The target is a DUF4919 domain-containing protein from Elizabethkingia: MKYKSYYLMLLGLLLPLAFSGQQKDLTKAPFECDLLKAYAEPIKGLKFERCEEPKELSQLMTTAYYSVSGKDHARIEKLLREKYKMPKLVPFMGYYETEHGGSGVIRKQEGENGSLYELDVKMSGKMKSGTDPKTGNYTVDSNSDLAEYTVAVSIWEL

The starting design is a minibinder of 66 residues: MKLTEEQKIALKKALGYSEHEIQHVIYYVLREKGFSEEEVMGILAENPSKEALKNYVKELLRESEQ

Predicted complex (target, then binder):
Amino acid sequence: MKYKSYYLMLLGLLLPLAFSGQQKDLTKAPFECDLLKAYAEPIKGLKFERCEEPKELSQLMTTAYYSVSGKDHARIEKLLREKYKMPKLVPFMGYYETEHGGSGVIRKQEGENGSLYELDVKMSGKMKSGTDPKTGNYTVDSNSDLAEYTVAVSIWEL
Amino acid sequence: MKLTEEQKIALKKALGYSEHEIQHVIYYVLREKGFSEEEVMGILAENPSKEALKNYVKELLRESEQ
């Protein structure tokens, strides 16, 4: 009975190992487009939309953009803050943006040349905009549930 | 102007951001350095395009190395 119990626990441990895939090398181009899927783990509630590479030389290697379902924005922000230490979202000029323009860090990897490669995450929400019917002036609605949220995940060579 | 390493990294990353995100990083850095709200908003208004904002960020970074 004692050894039978340990044997069942060993089988349980082996299943995760057989399931576990190896994360791709963050230091080697060409980079995969869906960065969470390839270099980290997918996040429920994020829909991959596209990726971009900068057109000019820069420390930014590529960025993946994910849309956030309107009902999920608070859960996603909390998850990114807790798991990756992403700063909280604050209102700034018609957007909810990470405080101080900061980001969370998903992963770091040192390359053979000594450069540090970093996979980071930030979230933003474009506030719903409109026009004041009385004055014609541009307005924004600060109700966070009405904003359109995007998560950006980027690879940097720092 | 002297910048912390954290501020330098934020500014370098801002070169790859959208216009409103670049504005946010500039705002933060300048307010931390003692610029008033009015001064910062004036600087942002004088740089009304993504390219102008990026050039301003590059200038801040260049000055920080002097």

The site spans several strands of the target and their adjoining loops. It offers nonpolar surface at Phe92, Met93 and Tyr95, a stretch running from the acidic Glu97 into a loop at His100 and Gly101, and a charged group of Glu118, Asp120 and Lys122 near Trp156. The binder meets it mainly through its first two helices. All structures and binding effects described here come from computation, with no laboratory measurement behind them. Each round makes one or two swaps in the working design, the best binder so far, and is judged against it.

Round 1 changes Val25 to Ala in the binder's second helix, where the valine rests against the target's Gly101. Placed in the working design, the swap shifts predicted binding unfavorably. Ala25 makes no lasting contact, and the binder's Gln23 also loses touch with target Phe92. Alanine is probably too short to reach the loop, so valine stays.

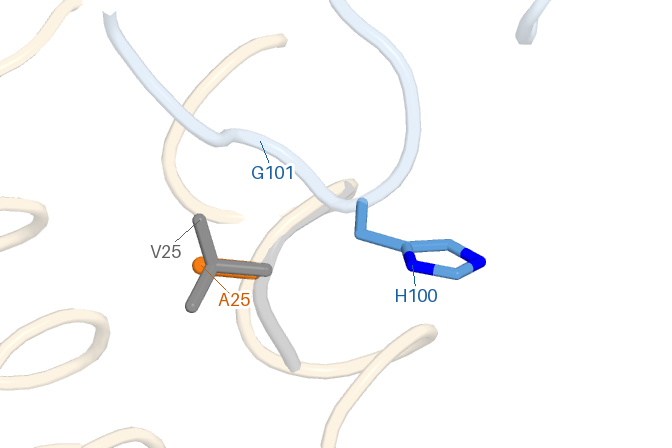
Val25 to Ala near target His100 and Gly101, with the old side chain in gray, the new one in orange and target residues in blue. These views use one predicted model apiece and draw its polar contacts as dashes; the text goes by what most predictions agree on, which may be fewer bonds.

Round 2 changes Lys13 to Phe in the first helix. The lysine forms salt bridges with the target's Glu118 and Asp120 and lies against Trp156. Here the swap lowers predicted binding. The ring touches target Trp156 and Leu158, but this nonpolar contact apparently cannot repay the loss of a positive charge beside two acids.

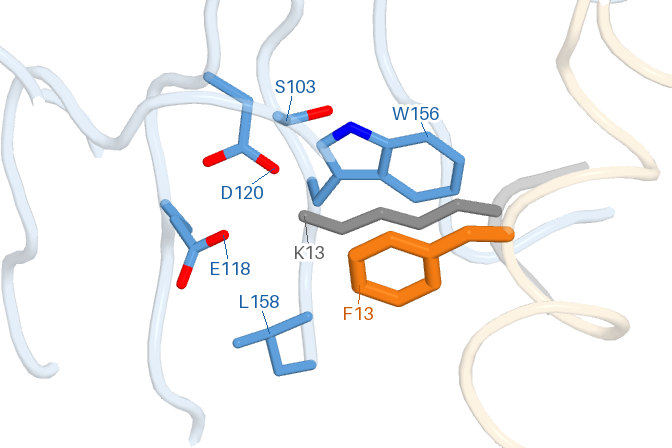
Lys13 to Phe, with target Glu118, Asp120, Trp156 and Leu158.

Round 3 changes the same salt-bridging residue, Lys13, to Val. This variant is predicted to bind far less tightly than the working design. No reliable bound arrangement emerges, so its contacts cannot be described. Valine lacks both the charge and the reach of lysine, which may account for the size of the loss. Lys13 remains.

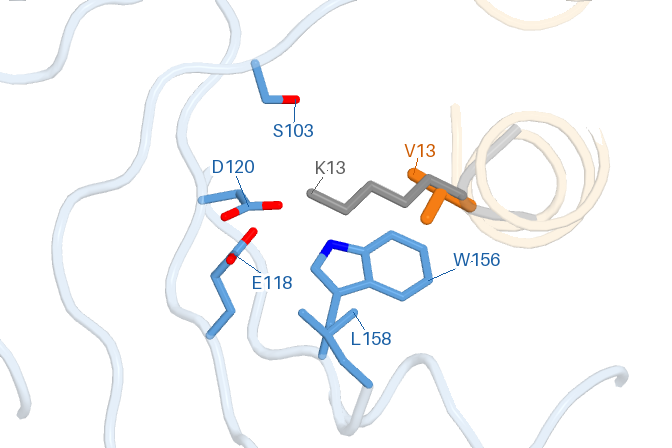
Lys13 to Val, shown with target Glu118, Asp120 and Trp156.

Round 4 changes His20 to Leu in the second helix. The histidine lies against the target's Tyr95 and Glu97 and forms a hydrogen bond with the latter. In the working design, this swap moves computed binding in the unfavorable direction. Leu20 touches target Phe92, Met93 and Tyr95, but its position no longer bonds to Glu97, and neither does the binder's His24. One possible cost is that His24 and the acid are left in the interface poorly paired.

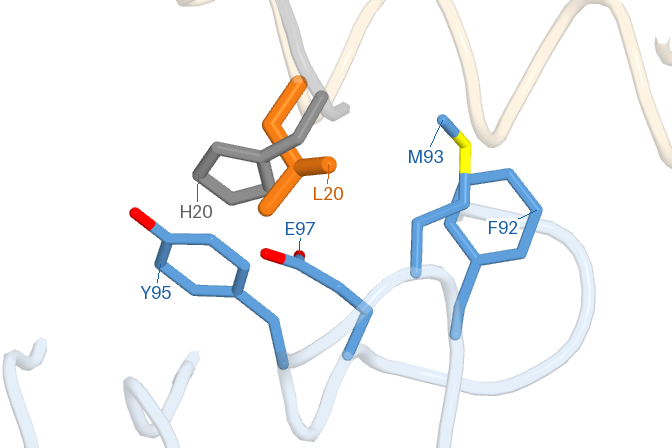
His20 to Leu among target Phe92, Met93, Tyr95 and Glu97.

Round 5 changes His20 to Tyr, again replacing a hydrogen-bond partner of target Glu97. Here the swap reduces modelled binding. Tyrosine keeps the contacts with target Tyr95 and Glu97, yet the hydrogen bonds from binder positions 20 and 24 both disappear. Touching the same neighbors seems insufficient when His24 loses its bond, and His20 is retained.

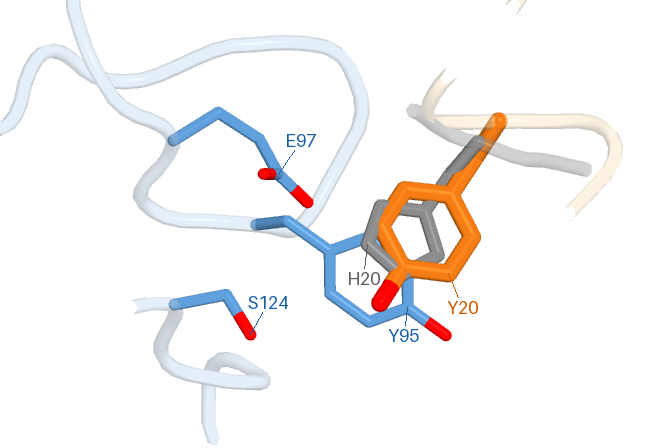
His20 to Tyr beside target Tyr95 and Glu97.

Round 6 changes Gly16 to Tyr in the first helix, where glycine only grazes the target's Leu60. The variant is predicted to bind more tightly than the working design. Tyr16 lies against target Ser58, Leu60 and Trp156, although a salt bridge between binder Lys54 and target Glu56 is lost. A side chain here probably fills space that glycine leaves empty. Tyr16 is carried forward.

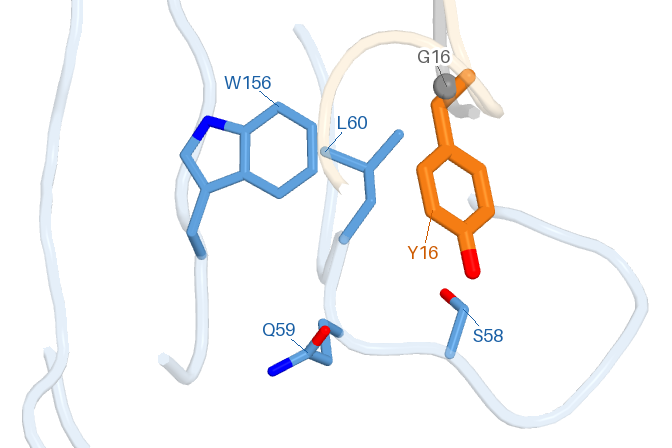
Gly16 to Tyr, with target Ser58, Leu60 and Trp156.

Round 7 combines His20 to Val with His24 to Met. Both histidines form hydrogen bonds to target Glu97, with the first also touching Tyr95 and the second Phe92. Placed in the working design, the pair shifts predicted binding favorably, and both swaps are kept. Val20 meets target Phe92 and Tyr95, while Met24 meets Phe92 and Glu97. Replacing the histidines together may exchange an interdependent polar arrangement for a nonpolar surface suited to the aromatic rings. Neither swap can be credited alone from this round.

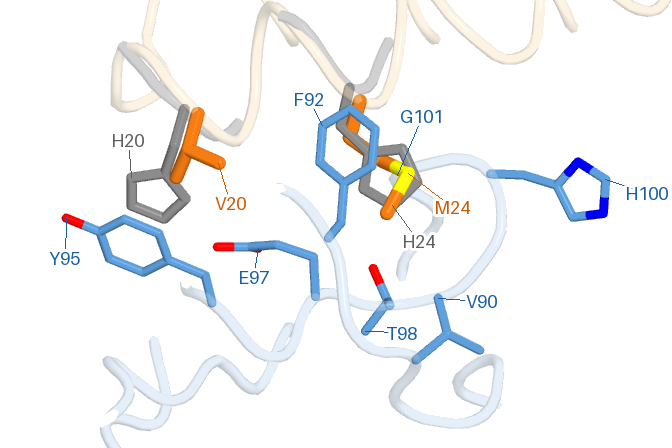
His20 to Val and His24 to Met, with target Phe92, Tyr95 and Glu97.

Round 8 changes Glu21 to His and Tyr28 to Gln, both in the second helix. Glu21 forms a salt bridge with target Lys122 while sitting near the like-charged Glu97, and Tyr28 leans on target Glu99 and His100. Here the swaps sharply lower predicted binding and are set aside. His21 gains a hydrogen bond to Glu97 and Gln28 one to His100, but the salt bridge goes, as does binder Met24's contact with Glu97. The lost charge pair is a plausible cause, though the two swaps are not separated.

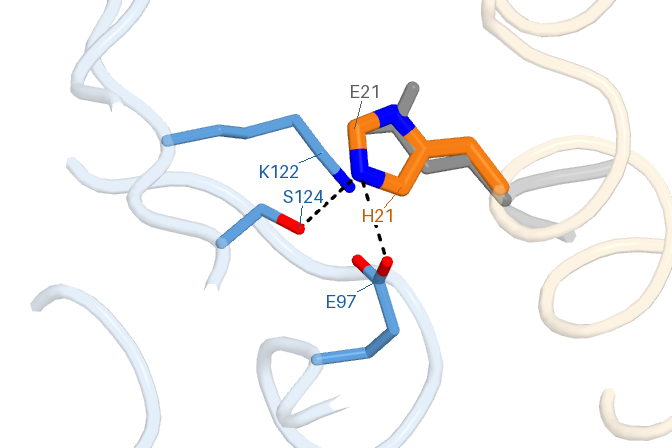
Glu21 to His, with target Glu97 and Lys122.

Round 9 changes Tyr16 to Asn, removing the ring that contacts target Ser58, Leu60 and Trp156. The variant is expected to bind about as tightly as the working design. Asn16 still reaches Leu60 and Trp156, which suggests that contact with these two matters more than an aromatic ring or contact with Ser58. The working design keeps tyrosine.

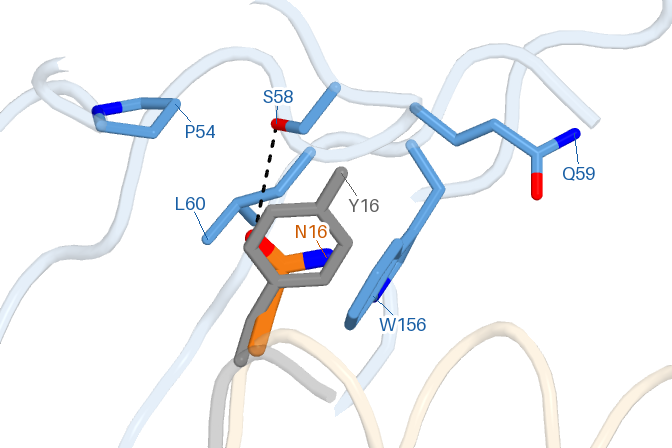
Tyr16 to Asn near target Ser58, Leu60 and Trp156.

Round 10 changes Tyr28 to Ser, where the ring lies on the target's Glu99 and His100. In the working design, this swap moves computed binding in the favorable direction. Ser28 touches His100 and forms a hydrogen bond to it, while binder Met24 trades contact with target Glu97 for Glu99 and His100. A small polar residue may let the helix settle more closely against this loop. Ser28 joins the working design.

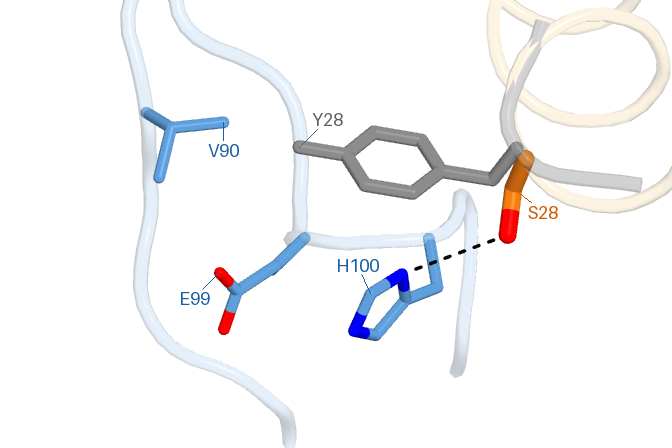
Tyr28 to Ser beside target Glu99 and His100.

Round 11 changes Met41 to Phe in the third helix, where the methionine touches target Met93. Here the swap keeps predicted binding steady. Phe41 holds that contact and adds target Phe92, so a wider set of neighbors need not bring a benefit. Either nonpolar side chain seems adequate, and Met41 stays.

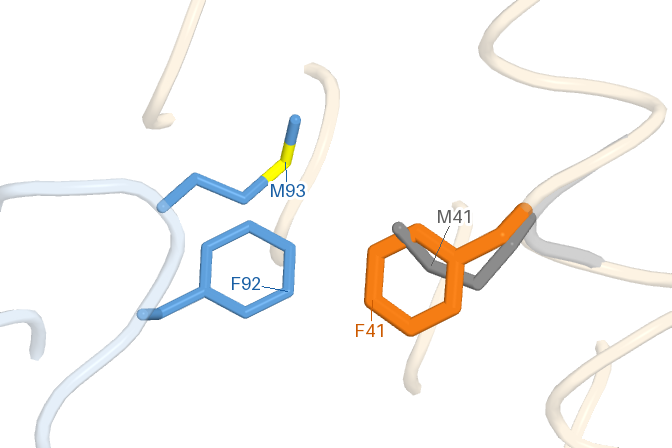
Met41 to Phe, with target Phe92 and Met93.

Round 12 changes Ile9 to Glu in the first helix, where isoleucine just brushes target Leu158. The variant is modelled as binding about as tightly as the working design. Glu9 brings a negative charge near target Glu118, perhaps with little cost because water screens the repulsion at the edge of the interface. Ile9 is retained.

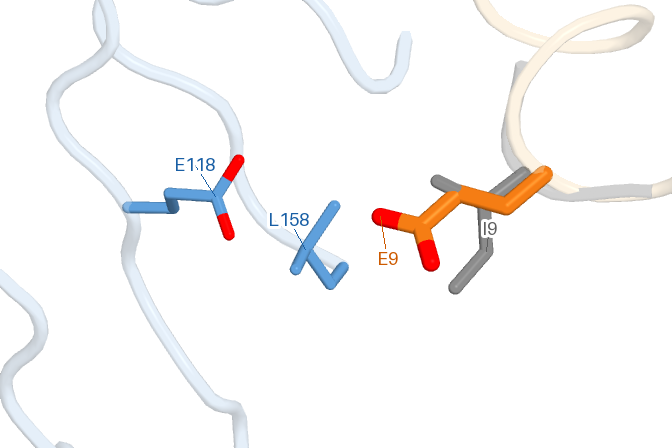
Ile9 to Glu near target Glu118 and Leu158.

Round 13 pairs Lys13 to Trp with Gln23 to Met. Lys13 bridges to target Glu118 and Asp120 beside Trp156, while Gln23, in the second helix, lies on target Phe92 and Met93. Placed in the working design, the pair shifts predicted binding very unfavorably and is dropped. Trp13 touches target Asp120, Trp156 and Leu158 without salt bridges, Met23 keeps the glutamine's neighbors, and binder Met24 loses target Glu99. The earlier swaps at position 13 point toward the missing charge, though Met23 may contribute.

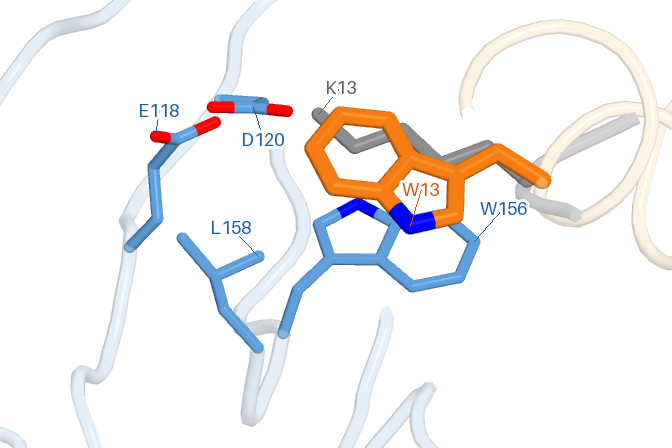
Lys13 to Trp among target Glu118, Asp120, Trp156 and Leu158.

Round 14 changes Met24 to Phe. The methionine now sits against target Phe92, Glu99 and His100. Here the swap greatly lowers computed binding. Phe24 contacts target Val90, Phe92, Glu97, Glu99 and Gly101. Target His100 exchanges its hydrogen bond with binder Ser28 for one with binder Glu32, and binder Gln23 leaves target Met93. The rigid ring probably disturbs a fit that flexible methionine allows.

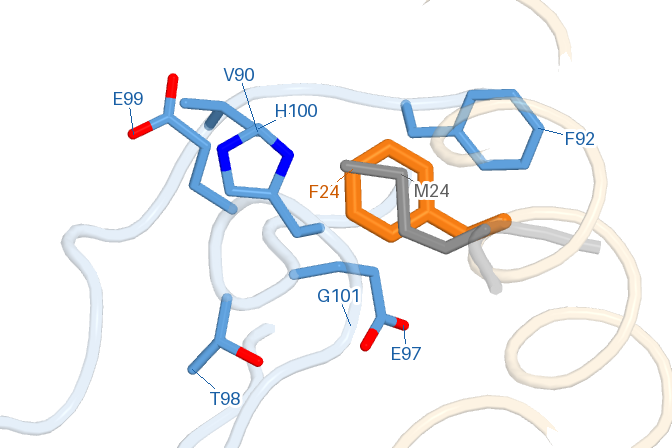
Met24 to Phe, with target Val90, Phe92, Glu97, Glu99 and His100.

Round 15 changes Val25 to Arg and Tyr27 to Ile in the second helix, where they touch target Gly101 and Phe92 respectively. The variant is predicted to bind far less tightly than the working design. Arg25 forms a hydrogen bond to the Gly101 backbone but brings positive charge near target Lys122, while Ile27 still meets Phe92. Elsewhere in the binder, Met24 shifts from target His100 to Glu97, Ser28 loses its hydrogen bond, and Gln23 loses target Met93. Repulsion, altered packing or both could be responsible, and neither swap is kept.

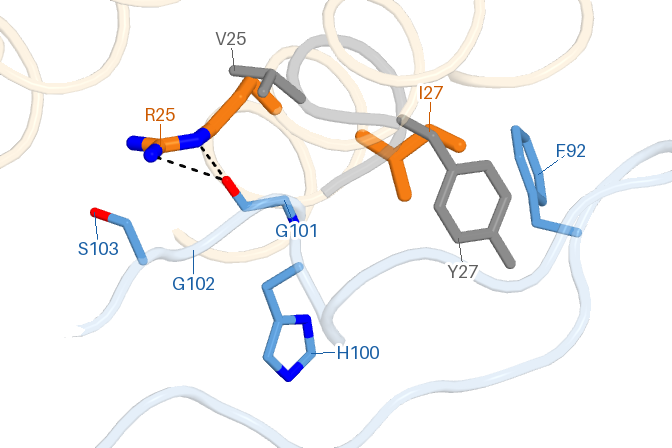
Val25 to Arg and Tyr27 to Ile, with target Phe92, His100 and Gly101.

Round 16 combines Glu21 to Gln with Met24 to His. Glu21 pairs with target Lys122, and Met24 touches target Phe92, Glu99 and His100. In the working design, these swaps shift modelled binding unfavorably. Gln21 forms a hydrogen bond to target Glu97 in place of the salt bridge, and His24 meets Phe92 and Glu97. Binder Glu32 again replaces Ser28 in bonding to His100, while binder Val25 and Met41 lose target Gly101 and Met93. These scattered changes suggest a poorer overall fit, and the pair is set aside.

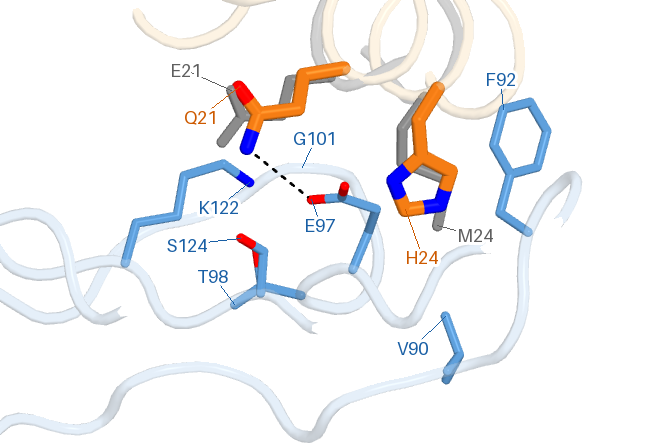
Glu21 to Gln and Met24 to His, with target Phe92, Glu97 and Lys122.

Round 17 changes Met24 to His alone, at the same position between target Phe92 and the His100 loop. Here the swap sharply lowers predicted binding. His24 touches target Phe92 and Glu97 but not Glu99 or His100, and binder Ser28 loses its hydrogen bond. As with phenylalanine, a ring seems to suit this space poorly, so Met24 stays. The milder loss in round 16 hints that Gln21 partly compensates when His24 is present.

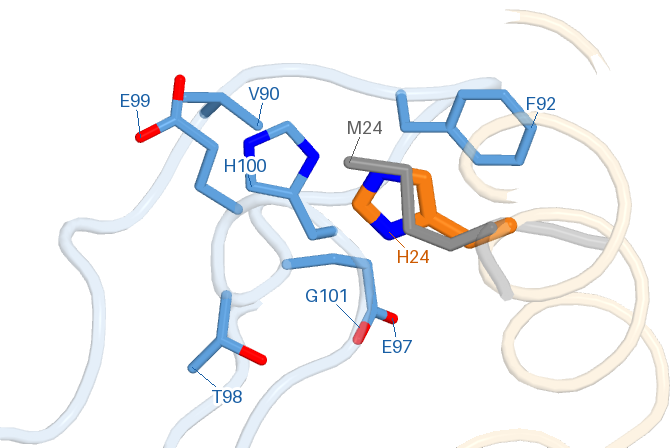
Met24 to His among target Phe92, Glu97, Glu99 and His100.

Round 18 changes Gln23 to Lys, where glutamine rests on target Phe92 and Met93. The variant is expected to bind about as tightly as the working design. Lys23 keeps both contacts, probably because the carbon chain does the packing and the polar tip matters little. Gln23 is retained.

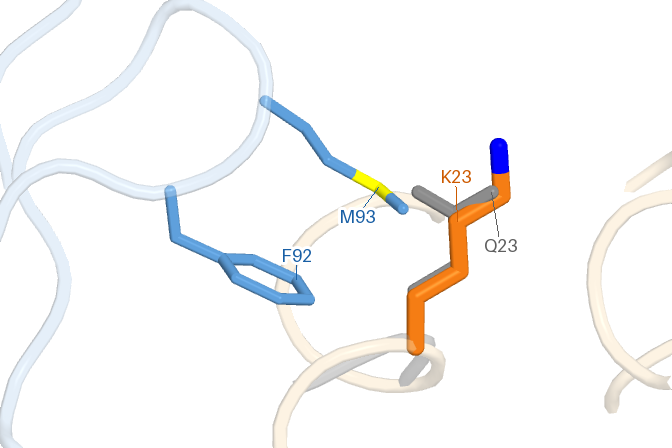
Gln23 to Lys beside target Phe92 and Met93.

The best design overall carries Gly16 to Tyr, His20 to Val, His24 to Met and Tyr28 to Ser. Its interface is modelled with confidence, and its predicted binding is far better than that of the starting design.

Its sequence is: MKLTEEQKIALKKALYYSEVEIQMVIYSVLREKGFSEEEVMGILAENPSKEALKNYVKELLRESEQ

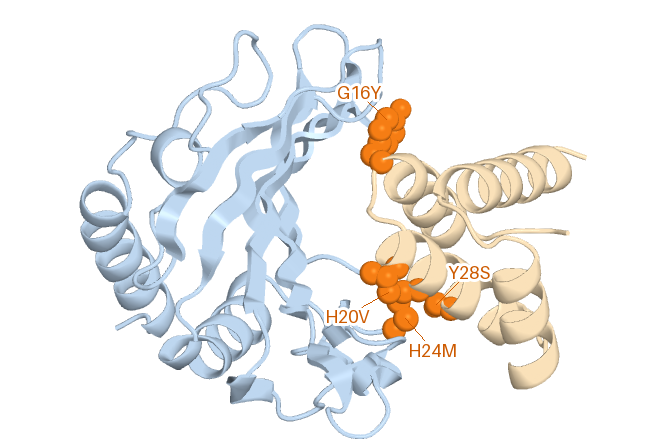
The final complex, with the target in pale blue, the binder in pale orange and the side chains that differ from the start as orange spheres.

For this target, the predictions favor matched charges beside a closely fitted nonpolar surface. Binder position 13 is best served by lysine, reaching target Glu118 and Asp120. Binder Glu21 pairs with target Lys122, although the evidence for it comes only from double swaps. Position 16 benefits from a side chain that reaches target Leu60 and Trp156, whether tyrosine or asparagine, while the unvaried binder Tyr17 lies against Lys122 and Trp156.

Along the binder's second helix, they favor Val20 together with a flexible Met24 over target Phe92, Val25 against Gly101, and a small hydrogen-bonding serine at position 28 beside His100. Binder Gln23, Tyr27 and Met41 complete the cover of target Phe92 and Met93, and positions 9, 23 and 41 each tolerate an alternative. The predictions argue against removing the charge at 13, leaving glycine at 16, placing a ring at 24 or shrinking 25 to alanine. They also disfavor leucine or tyrosine at 20 alongside His24, and Arg25 combined with Ile27.